The surface this nanobody covers is made of loops, where exposed backbone runs among prolines, cysteines, a methionine and a few charged side chains. It belongs to a bacterial CENP-V/GFA domain-containing protein, and the sequence may represent just one domain.

The target is: MRTGKIIDIHCRCGYKLFRYFKAGKGRLLKCLISRLTDDFVGLTGAETFSRPMCPQCGKELGIIMMIHGEPALKLNQGTIESIRL

The starting nanobody is: EVQLVESGGGVVQPGRSLRLSCAASGFTSKIPIMHWVRQAPGKGLEWIGNIYGNGKTFYNPSLKSLVTISRDDSTNTLYLQMNSLRAEDTAIYYCARGPLYKGTSNYYYYFDYWGKGTLVTVSS

Predicted structure:
């Protein structure tokens, strides 16, 4: 039984980057790639330790890392804005 | 479906300029990020540069002084302007769509759509 919300994650430039299932409360710091429901960047193809770029403005979105054997995007808070549905 | 069609290639003399076009269709809105790459005979792919949805451009440092990438959002067309062409610029030129990633020492790309390419031959 999962509790959480589907949210849209935007670059601060306005571009919609991906839709994400946010399971917990509080500030969103890292996004597990397995919880993306839509991917408008290409995050699923990113290698560990790479830095995906916003397709609209070119700013870095964060860095790909492994968390308990799963890939995750550690968000660049200066570039990322989240919007609840 | 998404389609990318390059044009403007041909035979050109050294020292001349050439502008290539890439017509994009099948996108639902503005083209987000687009790239130009080339492949010389017997060589691997060489990334030339990209243009983001907002018009900002980034170039391969070895080609930066020779090329300019631009876009016309009203026609969904991507351009590559090449100047002072040399024989080593002979290649098939492709436009491509896909994400760009910054690595430790270089950039990576993973293109989900490619054009068929347009051949540029630089010969005297």
């Amino acid at each position: 039984m999962r509790t959480g919300k589907i949210i849209d994650i935007h670059c601060r430039c306005g571009y919609k980057l991906f839709r994400y299932f946010k399971a917990g409360k509080g500030r969103l710091l890292k996004c597990l790639i397995s919880r993306l429901t839509d991917d408008f960047v290409g995050l699923t193809g990113a290698e560990t330790f790479s830095r995906p770029m916003c397709p609209q403005c070119g700013k870095e979105l964060g860095i790909i890392m492994m968390i308990h054997g799963e890939p995750a995007l550690k968000l660049n808070q200066g570039t990322i804005e989240s919007i609840r549905l | 479906e998404v389609q990318l069609v390059e044009s403007g290639g041909g035979v050109v003399q050294p020292g001349r300029s050439l502008r290539l076009s890439c017509a994009a269709s099948g996108f639902t809105s503005k083209i987000p990020i687009m790239h130009w790459v080339r492949q010389a005979p017997g060589k691997g792919l060489e990334w030339i540069g990209n243009i983001y949805g907002n018009g900002k451009t980034f170039y391969n440092p070895s080609l930066k002084s020779l090329v300019t990438i631009s876009r016309d959002d009203s026609t969904n067309t991507l351009y590559l302007q090449m100047n002072s062409l040399r024989a080593e610029d002979t290649a098939i030129y492709y436009c491509a769509r896909g994400p760009l990633y910054k690595g430790t020492s270089n950039y990576y790309y993973y293109f989900d759509y490619w054009g068929k390419g347009t051949l540029v031959t630089v010969s005297s």

Every structure and binding outcome here comes from prediction, and none has been measured. Residues are numbered sequentially along each chain, without an antibody numbering scheme. All changes are in the binder, and each mutant is built on and compared with the best design so far, the reference.

We begin with Ile33→Met + Tyr52→Ile. Ile33 in CDR1 rests on target Pro55, while Tyr52 in CDR2 covers target Pro55, Cys57 and Gly58. Predicted binding is essentially unchanged, and the start remains the reference. Met33 keeps the proline contact, and Ile52 shifts to target Gln56 and Cys57. New CDR3 contacts may offset a backbone hydrogen bond lost in CDR2.

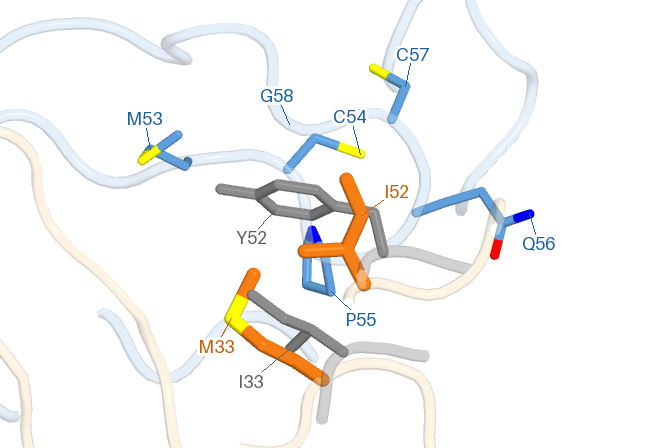
Ile33→Met + Tyr52→Ile beside target Met53 through Gly58, with old side chains gray, new ones orange and target residues blue. In every panel, a dashed line is a polar contact in that particular model; the text follows the consensus of the predictions, so the two can differ.

In Pro32→Tyr + Lys102→Arg, the CDR1 proline lies against target Tyr15. The CDR3 lysine pairs backbones with target Arg51 and forms a salt bridge to target Glu60. This mutant is expected to be a weaker binder. It cannot be placed reliably, and since arginine keeps the charge, added bulk at either site may be responsible.

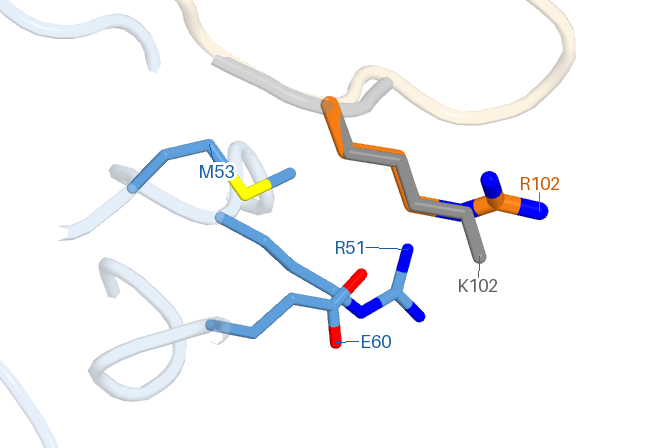
Lys102→Arg with target Arg51, Met53 and Glu60.

Pro32→Ala replaces only that proline against target Tyr15. Predicted binding is improved, and this becomes the reference. Ala32 just grazes target Pro55, but the backbone of binder Ile31 now hydrogen-bonds to target Tyr15. A small residue without proline's constraint probably lets CDR1 settle into that bond.

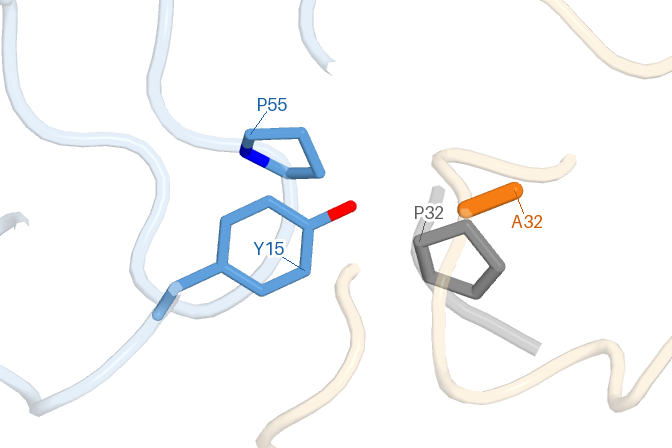
Pro32→Ala with target Tyr15 and Pro55.

Now consider Tyr52→Thr + Gly53→Trp. The tyrosine covers target Pro55 and Gly58, and the glycine makes backbone hydrogen bonds with target Pro55 and Gln56. The pair is computed to be strongly unfavorable. No dependable pose emerges, perhaps because a ring is lost at one position, or because a large one crowds the next.

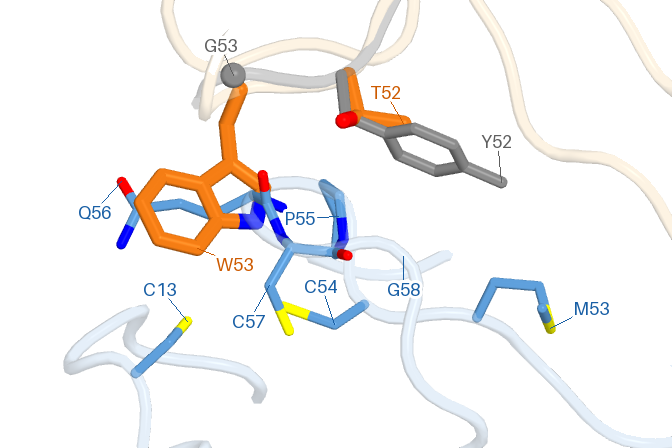
Tyr52→Thr + Gly53→Trp laid onto the reference pose, with target Cys13 and Met53 through Gly58.

Tyr52→Phe + Gly53→Ile alters the same residues facing target Pro55, Gln56 and Gly58. Predicted binding is about the same, so the reference stays. Phe52 preserves the tyrosine's packing, suggesting that the hydroxyl is dispensable. Ile53 adds contact with target Tyr15, Pro55 and Gln56, which may balance the loss of its backbone bond to Gln56 and of binder Ile31's bond to Tyr15.

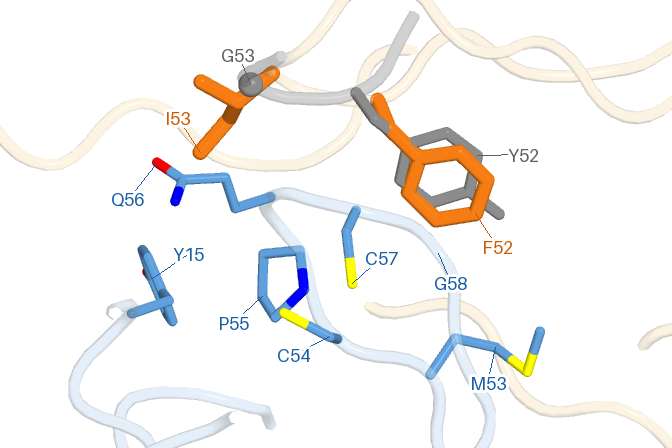
Tyr52→Phe + Gly53→Ile with target Tyr15, Pro55, Gln56 and Gly58.

Asn54→Leu + Tyr101→Met spans CDR2 and CDR3. Asn54 touches target Gln56 and pairs with its backbone. Tyr101 bonds to the backbone of target Gly42 and sits against target Ala46 and Pro52. Predicted binding is sharply reduced. The complex becomes uncertain, and we cannot separate losing the polar amide from losing the ring.

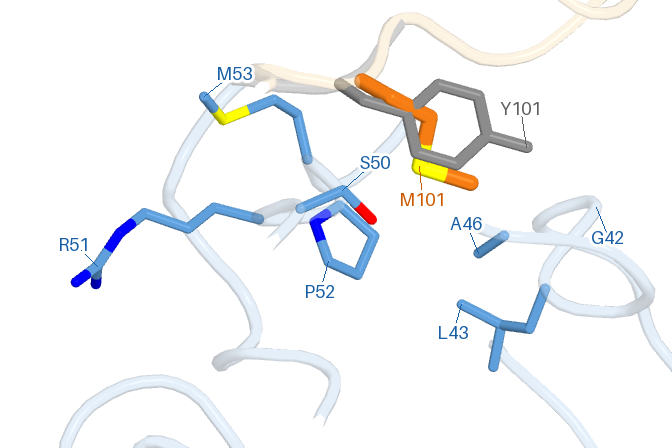
Tyr101→Met with target Gly42, Leu43, Ala46 and Pro52.

With Tyr52→Gln + Tyr110→His, we exchange the ring over target Pro55 and Gly58, and a CDR3 tyrosine that hydrogen-bonds to target Glu47. The mutant is expected to be a much weaker binder. It has no trustworthy placement. Glutamine may cover proline poorly, or the shorter histidine may miss the glutamate.

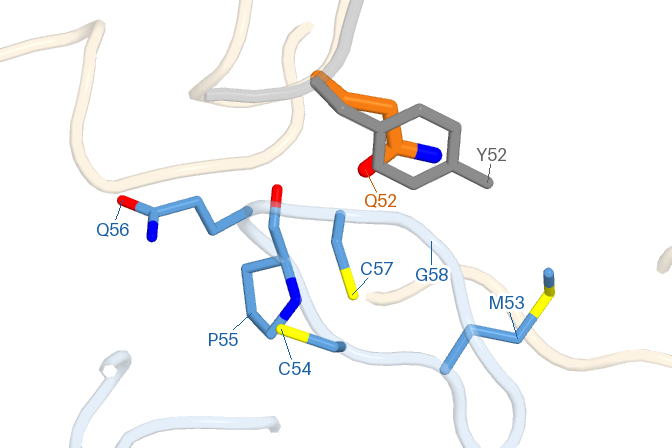
Tyr52→Gln with target Met53 through Gly58.

Tyr101→Leu + Tyr110→Arg replaces the tyrosine at target Gly42, Ala46 and Pro52, and the one at target Glu47. This is computed to be highly unfavorable. Leu101 touches target Ser50 and Pro52, Arg110 bonds to the backbone of target Thr44 and Gly45, and binder Leu100 stops packing against target Met53. The new bonds apparently cannot repay what the tyrosines provide.

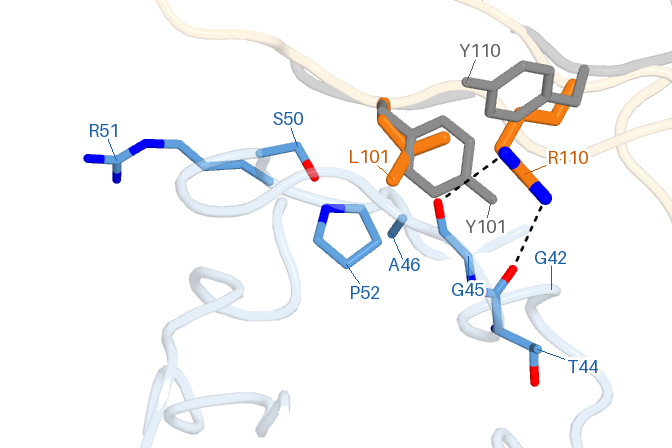
Tyr101→Leu + Tyr110→Arg with target Thr44, Gly45, Ser50 and Pro52.

Next is Gly53→Ile + Tyr107→Met. The glycine pairs with the target backbone at Pro55 and Gln56, while Tyr107 in CDR3 only brushes target Met53. Predicted binding is greatly reduced, and the pose is unresolved. Because Ile53 is tolerated alongside Phe52, suspicion falls on position 107, though this pair does not isolate it.

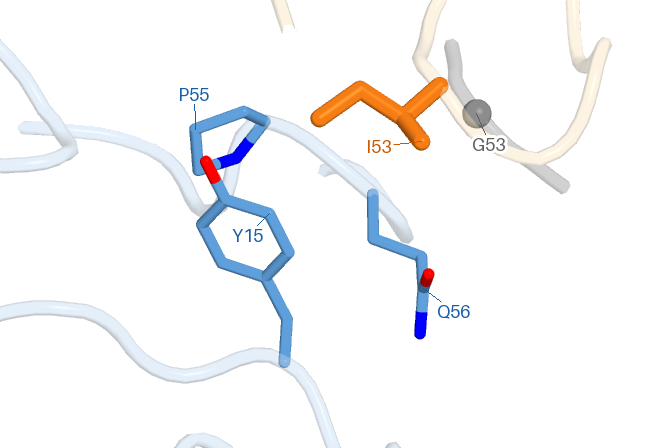
Gly53→Ile with target Tyr15, Pro55 and Gln56.

Pro99→Trp changes a CDR3 residue nestled against target Gly42. The change is computed to be very unfavorable, leaving no convincing complex. Packing against glycine means a close approach to the backbone, so tryptophan probably lacks room. The proline may also help shape the loop.

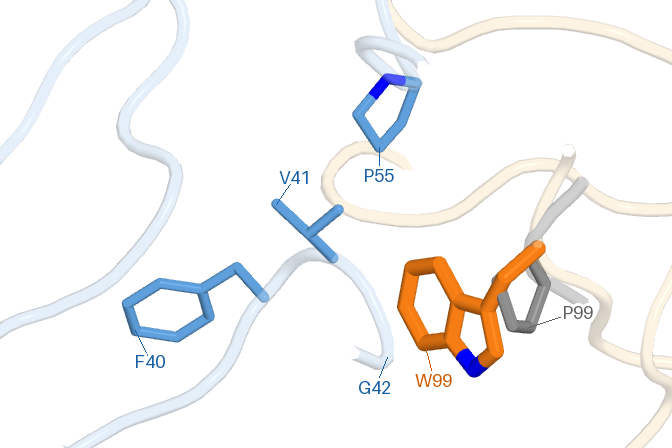
Pro99→Trp with target Phe40, Val41, Gly42 and Pro55.

In Asn54→Trp + Tyr110→Ser, the original residues hydrogen-bond to target Gln56 and Glu47, respectively. A far weaker binder is expected. With no reliable pose, we can only suggest that tryptophan crowds CDR2 or that serine falls short of the glutamate.

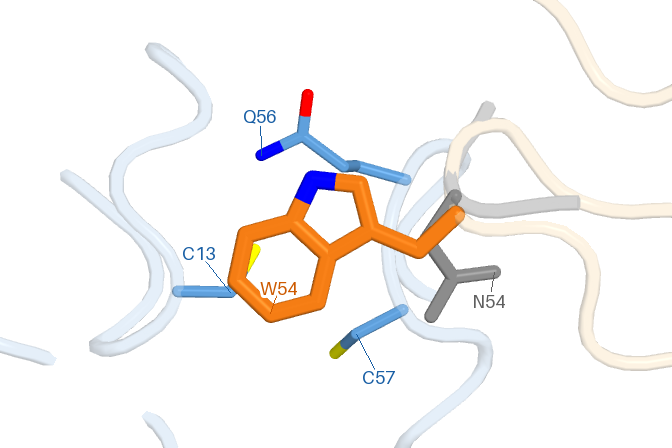
Asn54→Trp with target Cys13, Gln56 and Cys57.

Tyr52→Ile now appears alone, replacing the ring on target Pro55 and Gly58. Predicted binding is reduced. Isoleucine again moves to target Gln56 and Cys57, and binder Gly53 again loses its backbone bond to Gln56. A flat ring seems to seat CDR2 better. The earlier neutral result includes Met33 and Pro32, so context may matter.

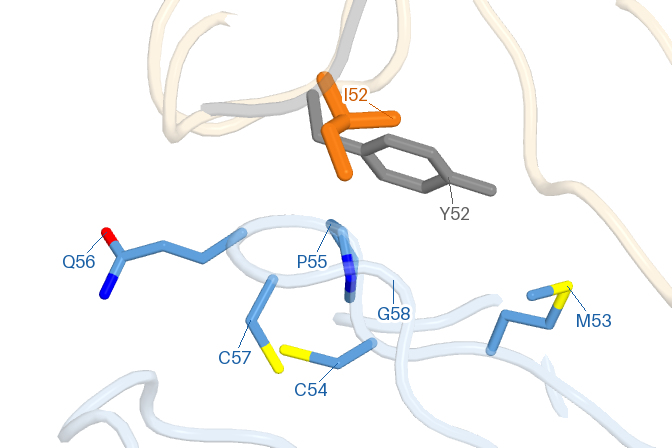
Tyr52→Ile with target Met53 through Gly58.

Take Tyr108→Asn + Tyr110→Gly, both in CDR3. Tyr108 lies against and hydrogen-bonds to target Glu47 and Ser50, and Tyr110 bonds to the same glutamate. The combination is computed to be severely unfavorable. No clear binding arrangement remains, plausibly because both rings are withdrawn from one patch.

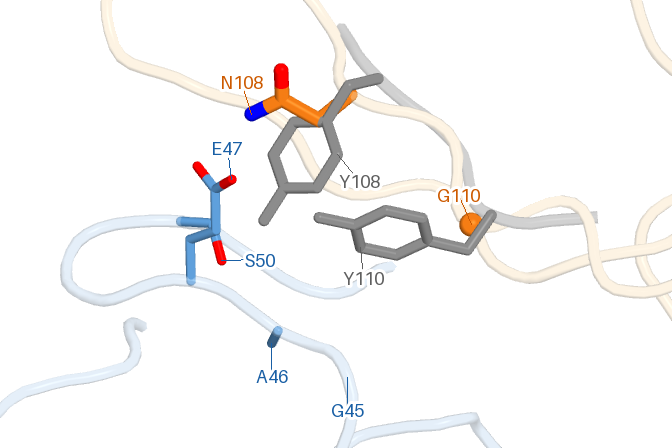
Tyr108→Asn + Tyr110→Gly with target Gly45, Ala46, Glu47 and Ser50.

Tyr107→Arg changes only the tyrosine that skims target Met53. Predicted binding is drastically reduced, and the nanobody has no settled position. So light a contact does not explain this. The ring may support the fold of CDR3, which would also fit the Met107 mutant.

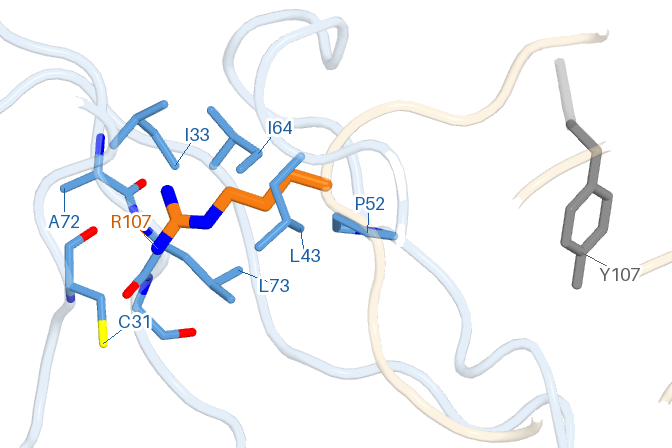
Tyr107→Arg laid onto the reference pose, with target Leu43, Pro52, Ile64 and Lys74.

Gly53→Val + Tyr108→Phe involves the glycine bonded to target Pro55 and Gln56 and the tyrosine bonded to target Glu47 and Ser50. This mutant is expected to bind far more weakly. Its pose is uncertain. Branching near the CDR2 backbone or the missing hydroxyl in CDR3 could be the cause.

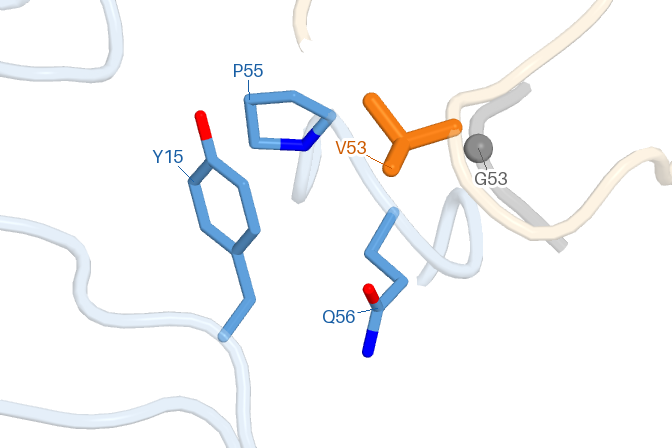
Gly53→Val with target Tyr15, Pro55 and Gln56.

In Phe58→Asn + Tyr101→Phe, the CDR2 phenylalanine has no consistent target contact, while the tyrosine bonds to target Gly42 and rests on target Ala46 and Pro52. The pair is computed to be favorable, and both changes join the reference. Asn58 also has no steady partner. Phe101 gives up the hydrogen bond but extends its packing to target Leu43, Ser50 and Arg51. A nonpolar ring may fit this site better, although Asn58 could contribute.

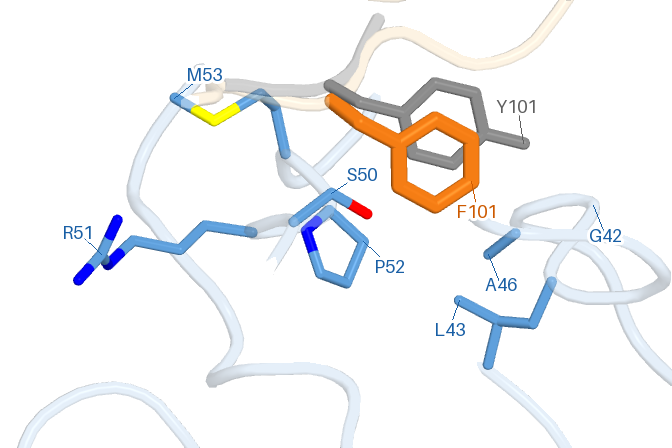
Tyr101→Phe with target Gly42, Leu43, Ala46 and Ser50 through Met53.

Then comes Ile31→Leu + Tyr109→Ala. Ile31 bonds through its backbone to target Tyr15, and Tyr109 in CDR3 has no lasting contact. Predicted binding is improved, and both are carried forward. Leu31 keeps the bond and Ala109 makes no steady contact. Binder Thr104 and Ser105 now hydrogen-bond to target Glu47, while Phe101 releases target Arg51. Removing a bulky side chain may let CDR3 rearrange, but neither change is tested alone.

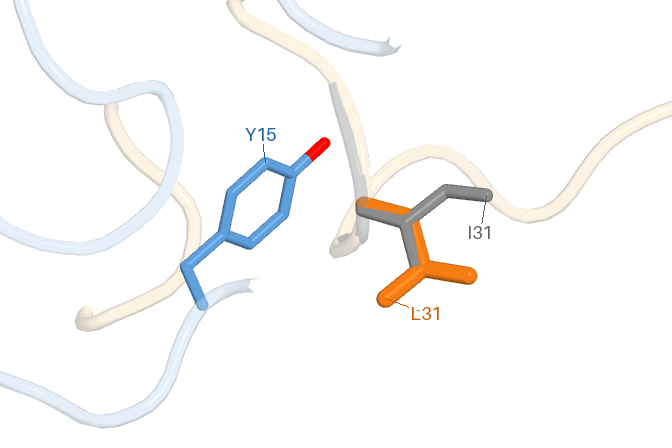
Ile31→Leu with target Tyr15.

Leu100→Gly + Ser105→Arg changes two CDR3 residues. The leucine lies against target Met53 and pairs with its backbone, and the serine bonds to target Glu47. Predicted binding is heavily reduced. Gly100 retains only the backbone bond, Arg105 finds no stable partner, and binder Thr104 also lets go of the glutamate. Lost nonpolar packing and lost hydrogen bonds are both plausible causes.

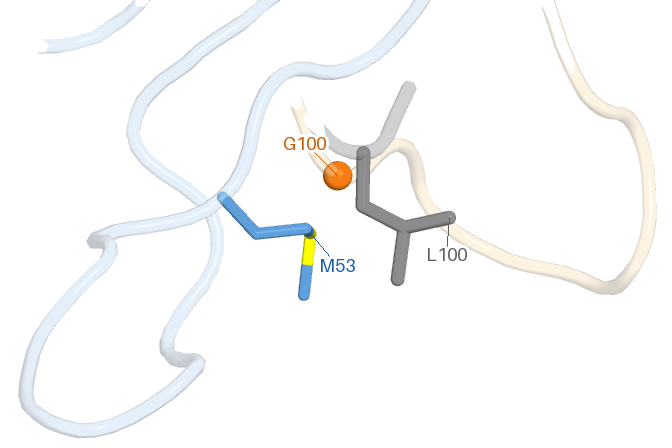
Leu100→Gly with target Met53.

The best design in the series therefore carries Ile31→Leu + Pro32→Ala + Phe58→Asn + Tyr101→Phe + Tyr109→Ala. Its interface is confidently modelled, and it is expected to be a much stronger binder than the start.

Its sequence is: EVQLVESGGGVVQPGRSLRLSCAASGFTSKLAIMHWVRQAPGKGLEWIGNIYGNGKTNYNPSLKSLVTISRDDSTNTLYLQMNSLRAEDTAIYYCARGPLFKGTSNYYAYFDYWGKGTLVTVSS

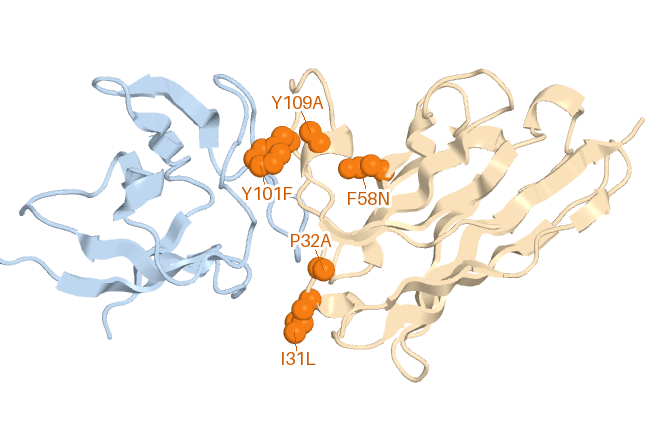
The whole final complex, with the target pale blue, the binder pale orange and side chains that differ from the start as orange spheres.

So what does this target want? The predictions favor a binder that pairs with its exposed backbone: binder Gly53 and Asn54 along target Pro55 and Gln56, and binder Leu100 and Lys102 along target Met53 and Arg51. Around those bonds they favor an aromatic ring at binder position 52, compact proline at 99, leucine at 100 and phenylalanine at 101. The target's acidic side chains take complementary partners, with binder Lys102 at Glu60, and binder Thr104 and Ser105 at Glu47, where Tyr110 binds the backbone.

In the binder, alanine at 32 is favored on its own, whereas Leu31, Asn58, Phe101 and Ala109 are supported only in pairs. The predictions argue against great bulk at 99, nonaromatic residues at 52 or 101, and replacing Tyr107, however slight its contact looks. They also suggest keeping Asn54, Leu100, Ser105, Tyr108 and Tyr110, with the caution that each is only ever changed alongside another residue.